# Fitting an antibody to the helices of a RelE/ParE toxin

How do you cover a greasy surface studded with positive charges? This site on a bacterial RelE/ParE family toxin, from a type II toxin-antitoxin system, posed that problem. Its helices mixed leucine, isoleucine and phenylalanine with arginine and lysine, beside a strand bearing a tyrosine.

Target sequence: MSYRAEYTPLFGSNLIRYAGLRGRIFRRVKRVLENPYHNTERLGHEPGQANLRGCRSARIDRNFRLVFVICEECRAVPECEYCFCEGLPDQTVVFLTVGTHERAYALRESEAEYDQ

Starting antibody Fv: VH: EVQLQESGPSLVKPSQTLSLTCSVTGDSITSNGFSWIRKFPGNKLEYMGYIFDDGETEYHPSLKSRISITRDTSKNQHYLQLSSVTTEDTATYYCANLLLQYWGEGTLVTVSA VL: DIVLTQSPATLSVTPGDSVSLSCRASQSVSIFHHWYQQKSHESPRLLIKYVSQRFSGIPSRFSGSGSGTDFTLSINSVETEDFGMYFCQQISEDPLTFGGGTKLEIK

Modelled complex:
């Protein structure tokens, strides 16, 4: 059973920005939805950087990352600042952003806001 | 609330440059990207180009030789310039956010001798 | 460029009818497909993003389906405020393109 997907405005904006990667981004999104726990990395809170506890990343290629939350997982992490899963069922992935390794992990709260 | 407002002349002569302003309130043009779209007579929509939060631009290939999108961050405005216009550029011009979720009211520009 | 062909060009219906609007892409756009509405004397507004996800504030009578090259916007029990133009859009490849539109009008 594939997970349901939700996409933040920031993810959408970066999808537009990275035109040459859209095919690869979609293929990785599909694999994440098939099993978001497989070949994905839990993120944390590095000093001086955004608090990404409760989020995960998936590699698109060497330099690009897909950042997301799994709603049943992020609801269990009280420190997660990006668990935009209110009203969403379990087995839902919310894609927060996509970008270079540096940009993807510099996530800001207002940029990742989910709009239903 | 984000609001976008187009302004500029409603009549432009052929071969001149069409210049429009998009004034943005309720959001910062350095935090979000924005787009220009036009609607021709007969209801055909054409995506013209966009400007990202860092000022980088991308343009529709058919317009690339004639279009320029720029901004003034101190005024929170971005600008469309389309050079060498013909009557085929007559359209309603809209600015919108990058994801086309919020649109300006649009401004009709007629290109006529 | 990816061409989006919308059909029918015009759909005449009575309020309360349910309708489906078609959008066909010249090549696969996967899920990178959106729907917009434009009523008379108004700016376009986003209805459906990513094939099937209603934008904020859009009534549940609007729904989207499809994938790849064939997409459908459905309106269950059309209301009087729904008459106007409907456009599909692809964001799979640049240039981003729109369909030619379907006019939904009162019978």
């Amino acid at each position: 059973m594939s997970y349901r997907a939700e996409y933040t405005p920031l993810f959408g904006s970066n999808l537009i920005r990275y035109a040459g990667l859209r095919g690869r981004i979609f293929r990785r999104v599909k694999r994440v939805l098939e099993n978001p726990y497989h070949n994905t990395e839990r993120l944390g809170h590095e000093p001086g950087q955004a608090n990404l506890r409760g989020c995960r990343s998936a590699r698109i290629d060497r330099n690009f990352r897909l950042v997301f939350v799994i709603c049943e997982e992020c609801r269990a992490v009280p420190e997660c600042e990006y668990c935009f899963c209110e009203g969403l069922p379990d087995q839902t992935v919310v894609f927060l952003t996509v970008g270079t390794h540096e940009r993807a992990y510099a996530l800001r709260e207002s940029e990742a806001e989910y709009d239903q | 609330e984000v609001q976008l407002q187009e302004s500029g002349p409603s009549l432009v002569k052929p071969s001149q440059t069409l210049s429009l302003t998009c004034s943005v309130t309720g959001d910062s043009i350095t935090s979000n990207g924005f787009s220009w779209i036009r609607k021709f007579p007969g209801n055909k929509l054409e995506y013209m180009g966009y400007i990202f939060d860092d000022g980088e631009t991308e343009y529709h290939p058919s317009l690339k030789s004639r279009i320029s999108i720029t901004r003034d961050t101190s005024k929170n405005q971005h600008y469309l310039q389309l050079s060498s216009v013909t009557t085929e550029d007559t359209a309603t011009y809209y600015c919108a956010n990058l994801l086309l979720q919020y649109w300006g009211e649009g401004t009709l520009v007629t290109v006529s001798a | 460029d990816i061409v989006l062909t919308q059909s029918p060009a015009t759909l005449s219906v009575t309020p309360g009818d349910s309708v489906s609007l078609s959008c066909r892409a010249s090549q696969s756009v996967s899920i990178f497909h959106h729907w917009y509405q434009q009523k008379s004397h108004e700016s376009p507004r986003l209805l459906i993003k990513y094939v099937s996800q209603r934008f904020s504030g859009i009534p549940s009578r609007f729904s989207g389906s499809g994938s790849g090259t064939d997409f459908t916007l459905s309106i269950n029990s059309v209301e009087t405020e729904d008459f106007g133009m409907y456009f599909c859009q692809q964001i799979s490849e640049d240039p981003l393109t729109f369909g030619g539109g379907t006019k939904l009008e009162i019978k």

Numbering runs sequentially along each chain. Antibody residues are marked heavy or light, and all others belong to the target. Every structure and binding effect here was computed, not measured. Each trial was compared with the parent, the best design up to that point.

## Trial 1: light S30D

With light S30D, the antibody's predicted hold tightened. In CDR-L1, aspartate lay against F26 just as serine had, while light I91 gained contact with I16. Negative charge may have suited this basic helix, although no salt bridge appeared. The replacement was kept.

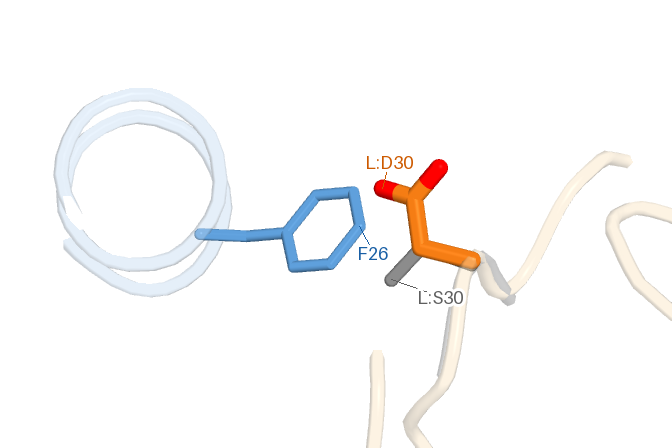
Light S30D beside target F26, with the old side chain gray, the new one orange and target residues blue. Each close-up shows one of several predicted models, with close polar atoms joined by dashes; the text follows the consensus of the predictions, so the two can differ.

## Trial 2: light D94E

Light D94E undermined the modelled interaction and was dropped. Both acids formed a salt bridge from CDR-L3 to R22, and light Y50 even gained contact with L15. The contacts did not explain the loss, though glutamate's extra length may have fitted less comfortably.

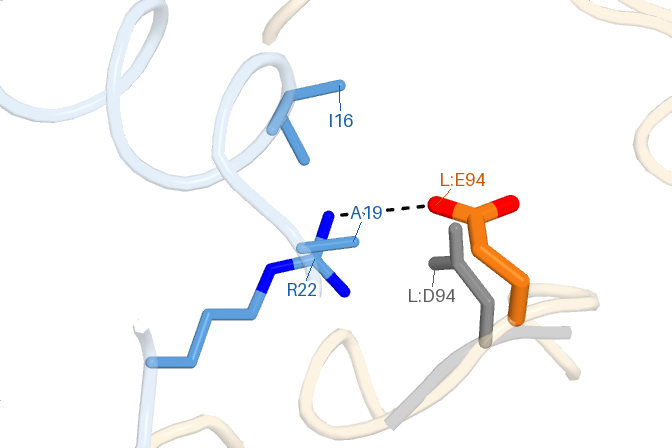
Light D94E with target I16, A19 and R22.

## Trial 3: heavy L98F, light F32K and light Y50H

Compared with the parent, heavy L98F, light F32K and light Y50H together produced far looser predicted binding. The original side chains had covered S13 and I16, L15 and F26, and Y7, respectively. No reliable bound structure emerged, and no single replacement could be blamed. All were discarded.

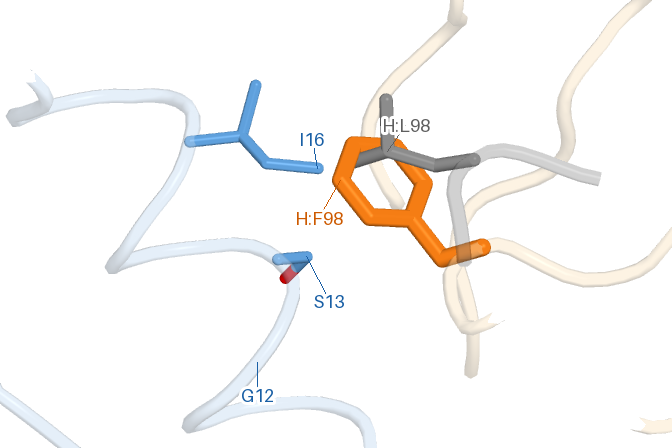
Heavy L98F with target G12, S13 and I16.

## Trial 4: light F32G

Given light F32G, the target was predicted to find the antibody a tighter partner. The CDR-L1 phenylalanine had rested on L15 and F26, whereas glycine only grazed F26. However, light I91 now reached L15, suggesting that removing the ring let a neighbor settle in. Glycine was carried forward.

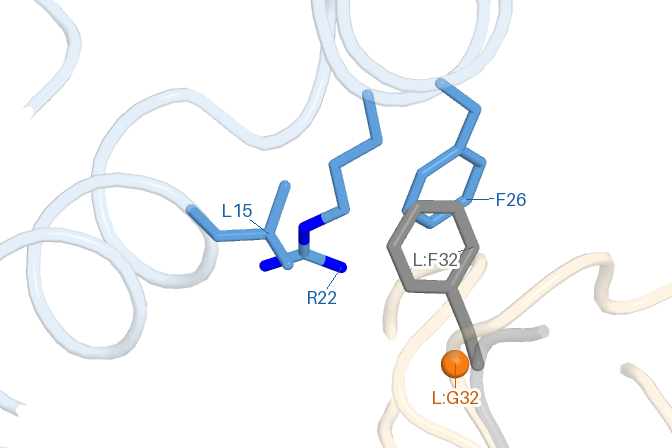
Light F32G with target L15, R22 and F26.

## Trial 5: light L96R

With light L96R, the computed hold was essentially unchanged. The CDR-L3 leucine had only brushed I16 and R22. Arginine leaned on I16, but light I91 lost its own contact there, perhaps making an even trade. Leucine stayed.

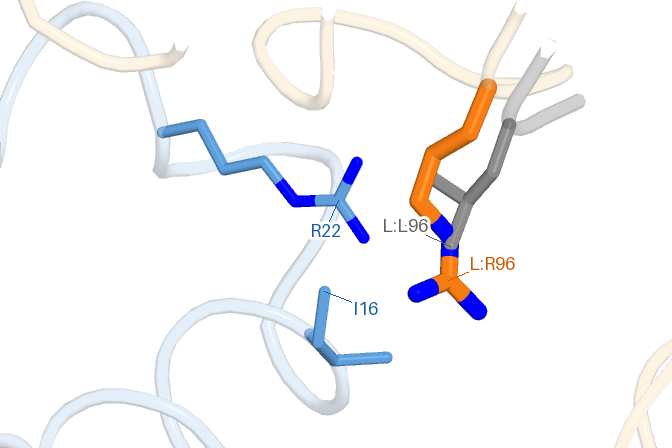
Light L96R with target I16 and R22.

## Trial 6: heavy N32Y

Heavy N32Y left the predicted interaction undisturbed. Neither asparagine nor tyrosine made lasting contact with the target from this CDR-H1 position, which probably explained the indifference. The parent stood.

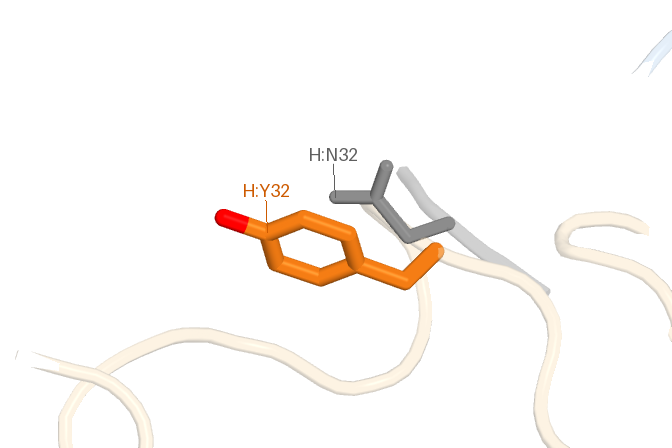
Heavy N32Y, with no target residue close enough to draw.

## Trial 7: light D30E

Against the parent, light D30E produced roughly equivalent modelled binding. Both acids sat against F26, so side-chain length seemed to matter little here. Aspartate was retained.

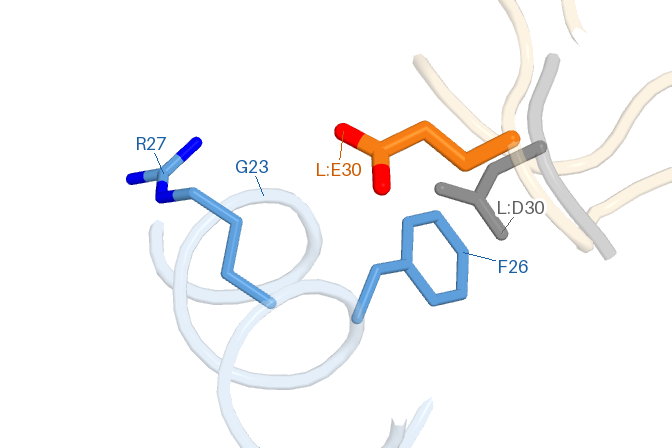
Light D30E with target G23, F26 and R27.

## Trial 8: heavy N32Y, light Y50L and light Q53T

With heavy N32Y, light Y50L and light Q53T engineered in, the antibody became a tighter predicted partner. In CDR-L2, light L50 kept the tyrosine's contact with Y7 and added L15. Light T53, like glutamine before it, touched Y7 and hydrogen-bonded to the A5 backbone.

Nearby, light D30 formed a salt bridge with K30, light I31 exchanged Y7 for K30, and framework residue light K49 hydrogen-bonded to the Y7 backbone. The smaller side chains may have let the light chain seat more closely.

Heavy Y32 still made no stable contact and had been neutral alone, so the light-chain pair probably drove the gain, though their shares could not be separated. All three replacements entered the parent.

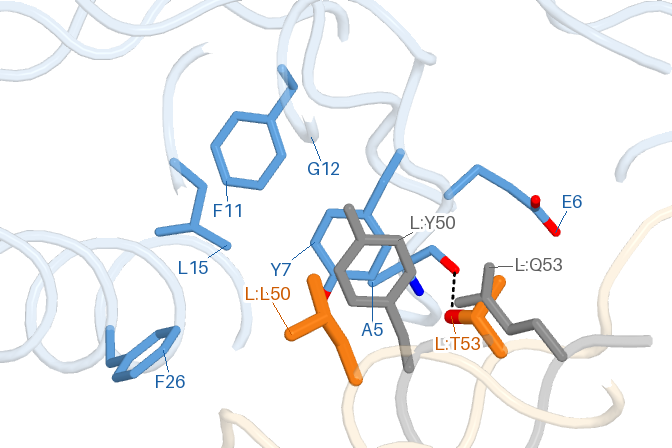
Light Y50L and Q53T with target A5, E6, Y7, F11, G12, L15 and F26.

## Trial 9: heavy L98W

With heavy L98W, the predicted hold loosened sharply. The CDR-H3 leucine had covered S13 and I16. Tryptophan left I16, spread over T8, P9, G12 and S13, and hydrogen-bonded to the P9 backbone. Other heavy-chain contacts formed with P9 and S13, but heavy L99 lost P9 and G12, and light L50 lost L15.

The large ring apparently displaced better-fitting contacts, so leucine stayed.

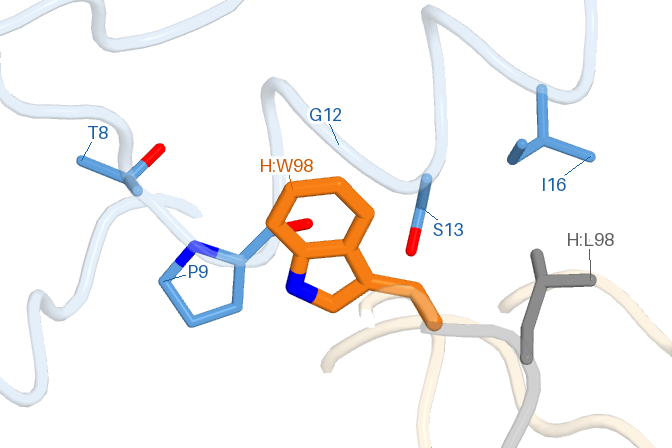
Heavy L98W with target T8, P9, G12, S13 and I16.

## Trial 10: light D94N

The modelled interaction was largely undisturbed by light D94N. The salt bridge to R22 became a hydrogen bond. Since glutamate had kept the charge and fared worse, a short polar side chain seemed more important than charge itself. The parent kept aspartate.

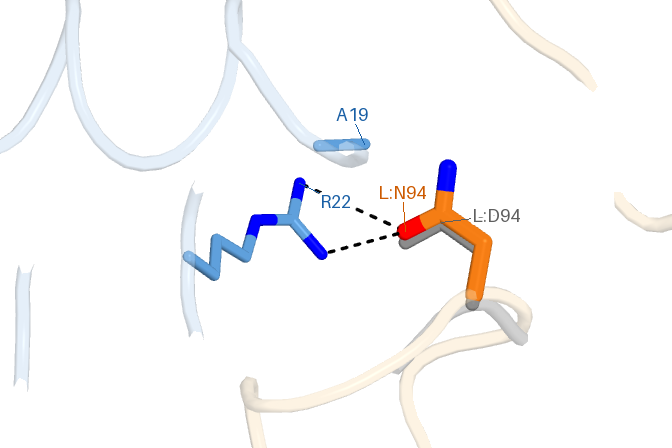
Light D94N with target A19 and R22.

## Trial 11: light L50D

Relative to the parent, light L50D produced much looser predicted binding. Aspartate still touched Y7 but lost L15. Light D30 and light I31 also let go of K30, and light T53 lost its bond to A5. Placing a charge against hydrophobic side chains was probably costly. The replacement was discarded.

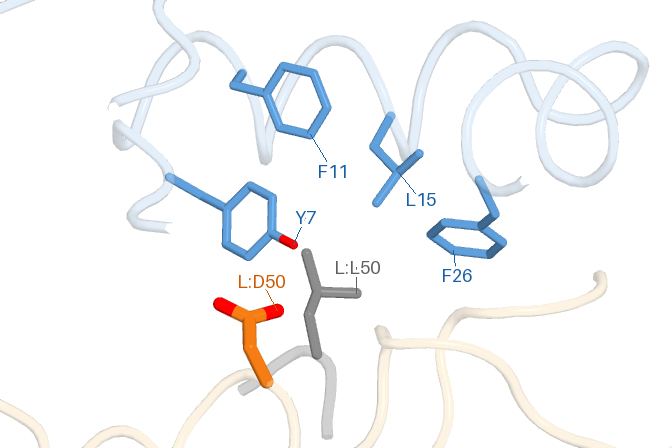
Light L50D with target Y7, F11, L15 and F26.

## Trial 12: light I91S

Faced with light I91S, the target was expected to find the antibody a far looser partner. Serine preserved the backbone hydrogen bond from CDR-L3 to R22 but gave up isoleucine's grip on L15 and I16. Light L50 also lost L15, and light D30 and light I31 lost K30. Serine was probably too small and polar for this patch, and isoleucine remained.

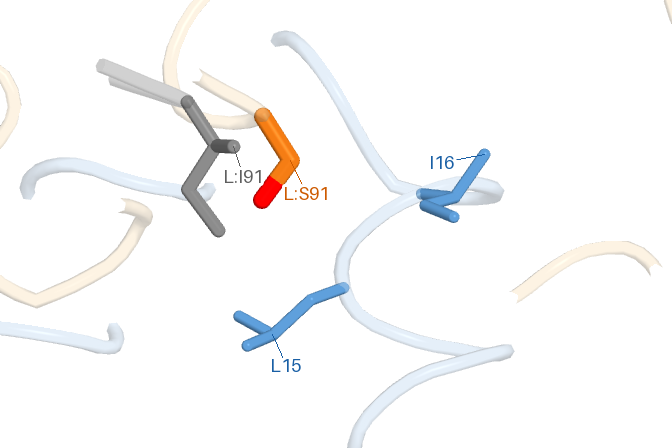
Light I91S with target L15 and I16.

## Trial 13: heavy F52M

With heavy F52M, the computed hold stayed about the same. The CDR-H2 phenylalanine had lain across I16 and R17, while methionine touched only R17. The ring's contact with I16 thus seemed dispensable, but the parent was unchanged.

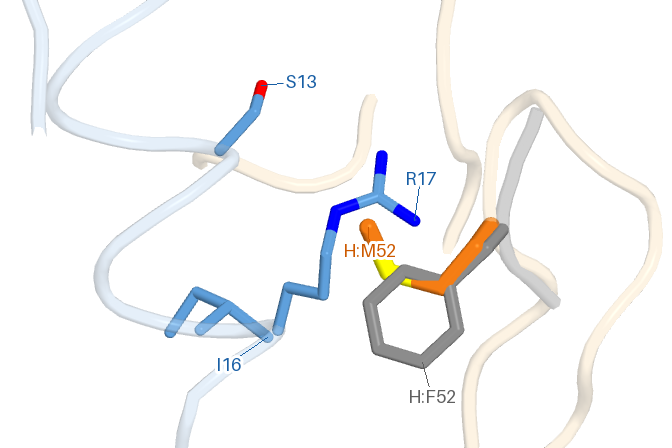
Heavy F52M with target S13, I16 and R17.

## Trial 14: light I91H

Light I91H badly undermined the predicted interaction and was dropped. Histidine still reached L15 and I16, but the backbone bond to R22 disappeared. So did the bonds from light K49 and light T53 to the target's strand, and light L50's contact with L15. A flat, polar ring apparently could not reproduce isoleucine's fit.

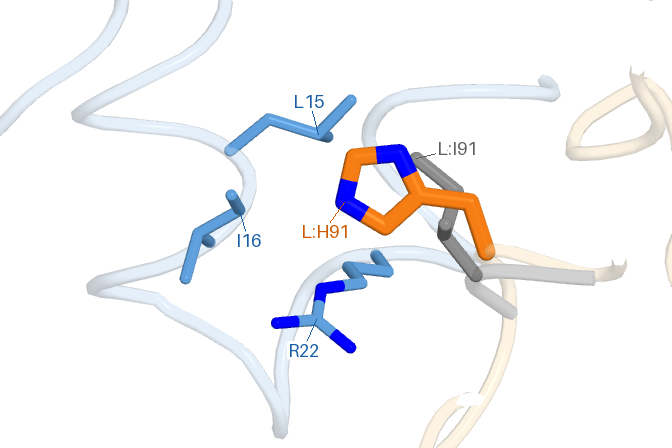
Light I91H with target L15, I16 and R22.

## Trial 15: light G32I, T53V and I91L

Compared with the parent, light G32I, T53V and I91L produced far looser modelled binding, with no dependable bound structure. The replacements added bulk near F26, removed a hydroxyl beside A5 and Y7, and reshaped the side chain on L15 and I16. Any could have contributed, and none was kept.

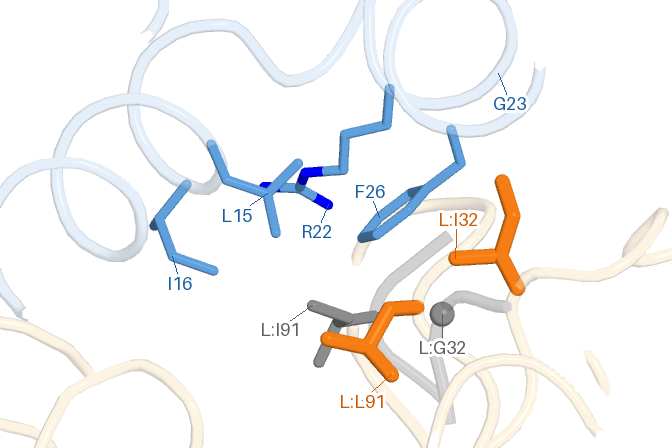
Light I91L and G32I with target L15, I16, R22, G23 and F26.

## Trial 16: light F55N

With light F55N built in, the antibody was predicted to be much the same partner. The CDR-L2 phenylalanine had only skimmed D115, and asparagine made no persistent contact. Light K49 lost its bond to Y7 at little apparent cost. Phenylalanine stayed.

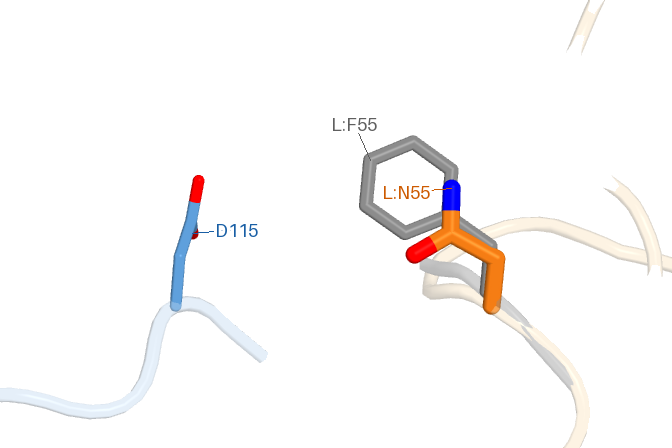
Light F55N beside target D115.

## What this target wants

The best design came from trial 8 and carried heavy N32Y with light S30D, F32G, Y50L and Q53T. Its interface was modelled confidently, and its predicted binding far exceeded that of the starting antibody.

Final sequences: VH: EVQLQESGPSLVKPSQTLSLTCSVTGDSITSYGFSWIRKFPGNKLEYMGYIFDDGETEYHPSLKSRISITRDTSKNQHYLQLSSVTTEDTATYYCANLLLQYWGEGTLVTVSA VL: DIVLTQSPATLSVTPGDSVSLSCRASQSVDIGHHWYQQKSHESPRLLIKLVSTRFSGIPSRFSGSGSGTDFTLSINSVETEDFGMYFCQQISEDPLTFGGGTKLEIK

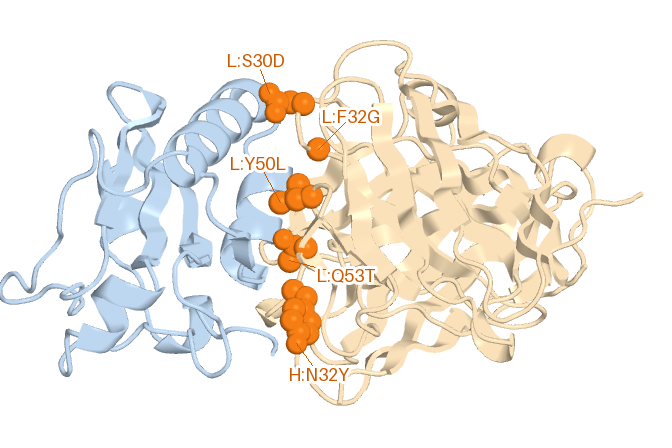
The final complex, with the target pale blue, the antibody pale orange and side chains that differ from the start as orange spheres.

The predictions favored compact hydrophobic side chains around L15 and I16: isoleucine at light 91 and leucine at light 50 and heavy 98. Glycine was preferred at light 32, apparently leaving room for that fit. Heavy Y50, heavy F52, heavy L99 and light I31 completed the hydrophobic cover.

Around this core, the models favored an acid at light 30 near K30, a short polar residue at light 94 for R22, and a hydrogen-bonding side chain at light 53 for the A5 backbone. Heavy D53 and D54 paired with R17, though neither was varied.

The predictions argued against tryptophan at heavy 98, aspartate at light 50, serine or histidine at light 91, and glutamate at light 94. Added contacts were no guarantee of tighter predicted binding: the favored side chains were those that let their neighbors fit too.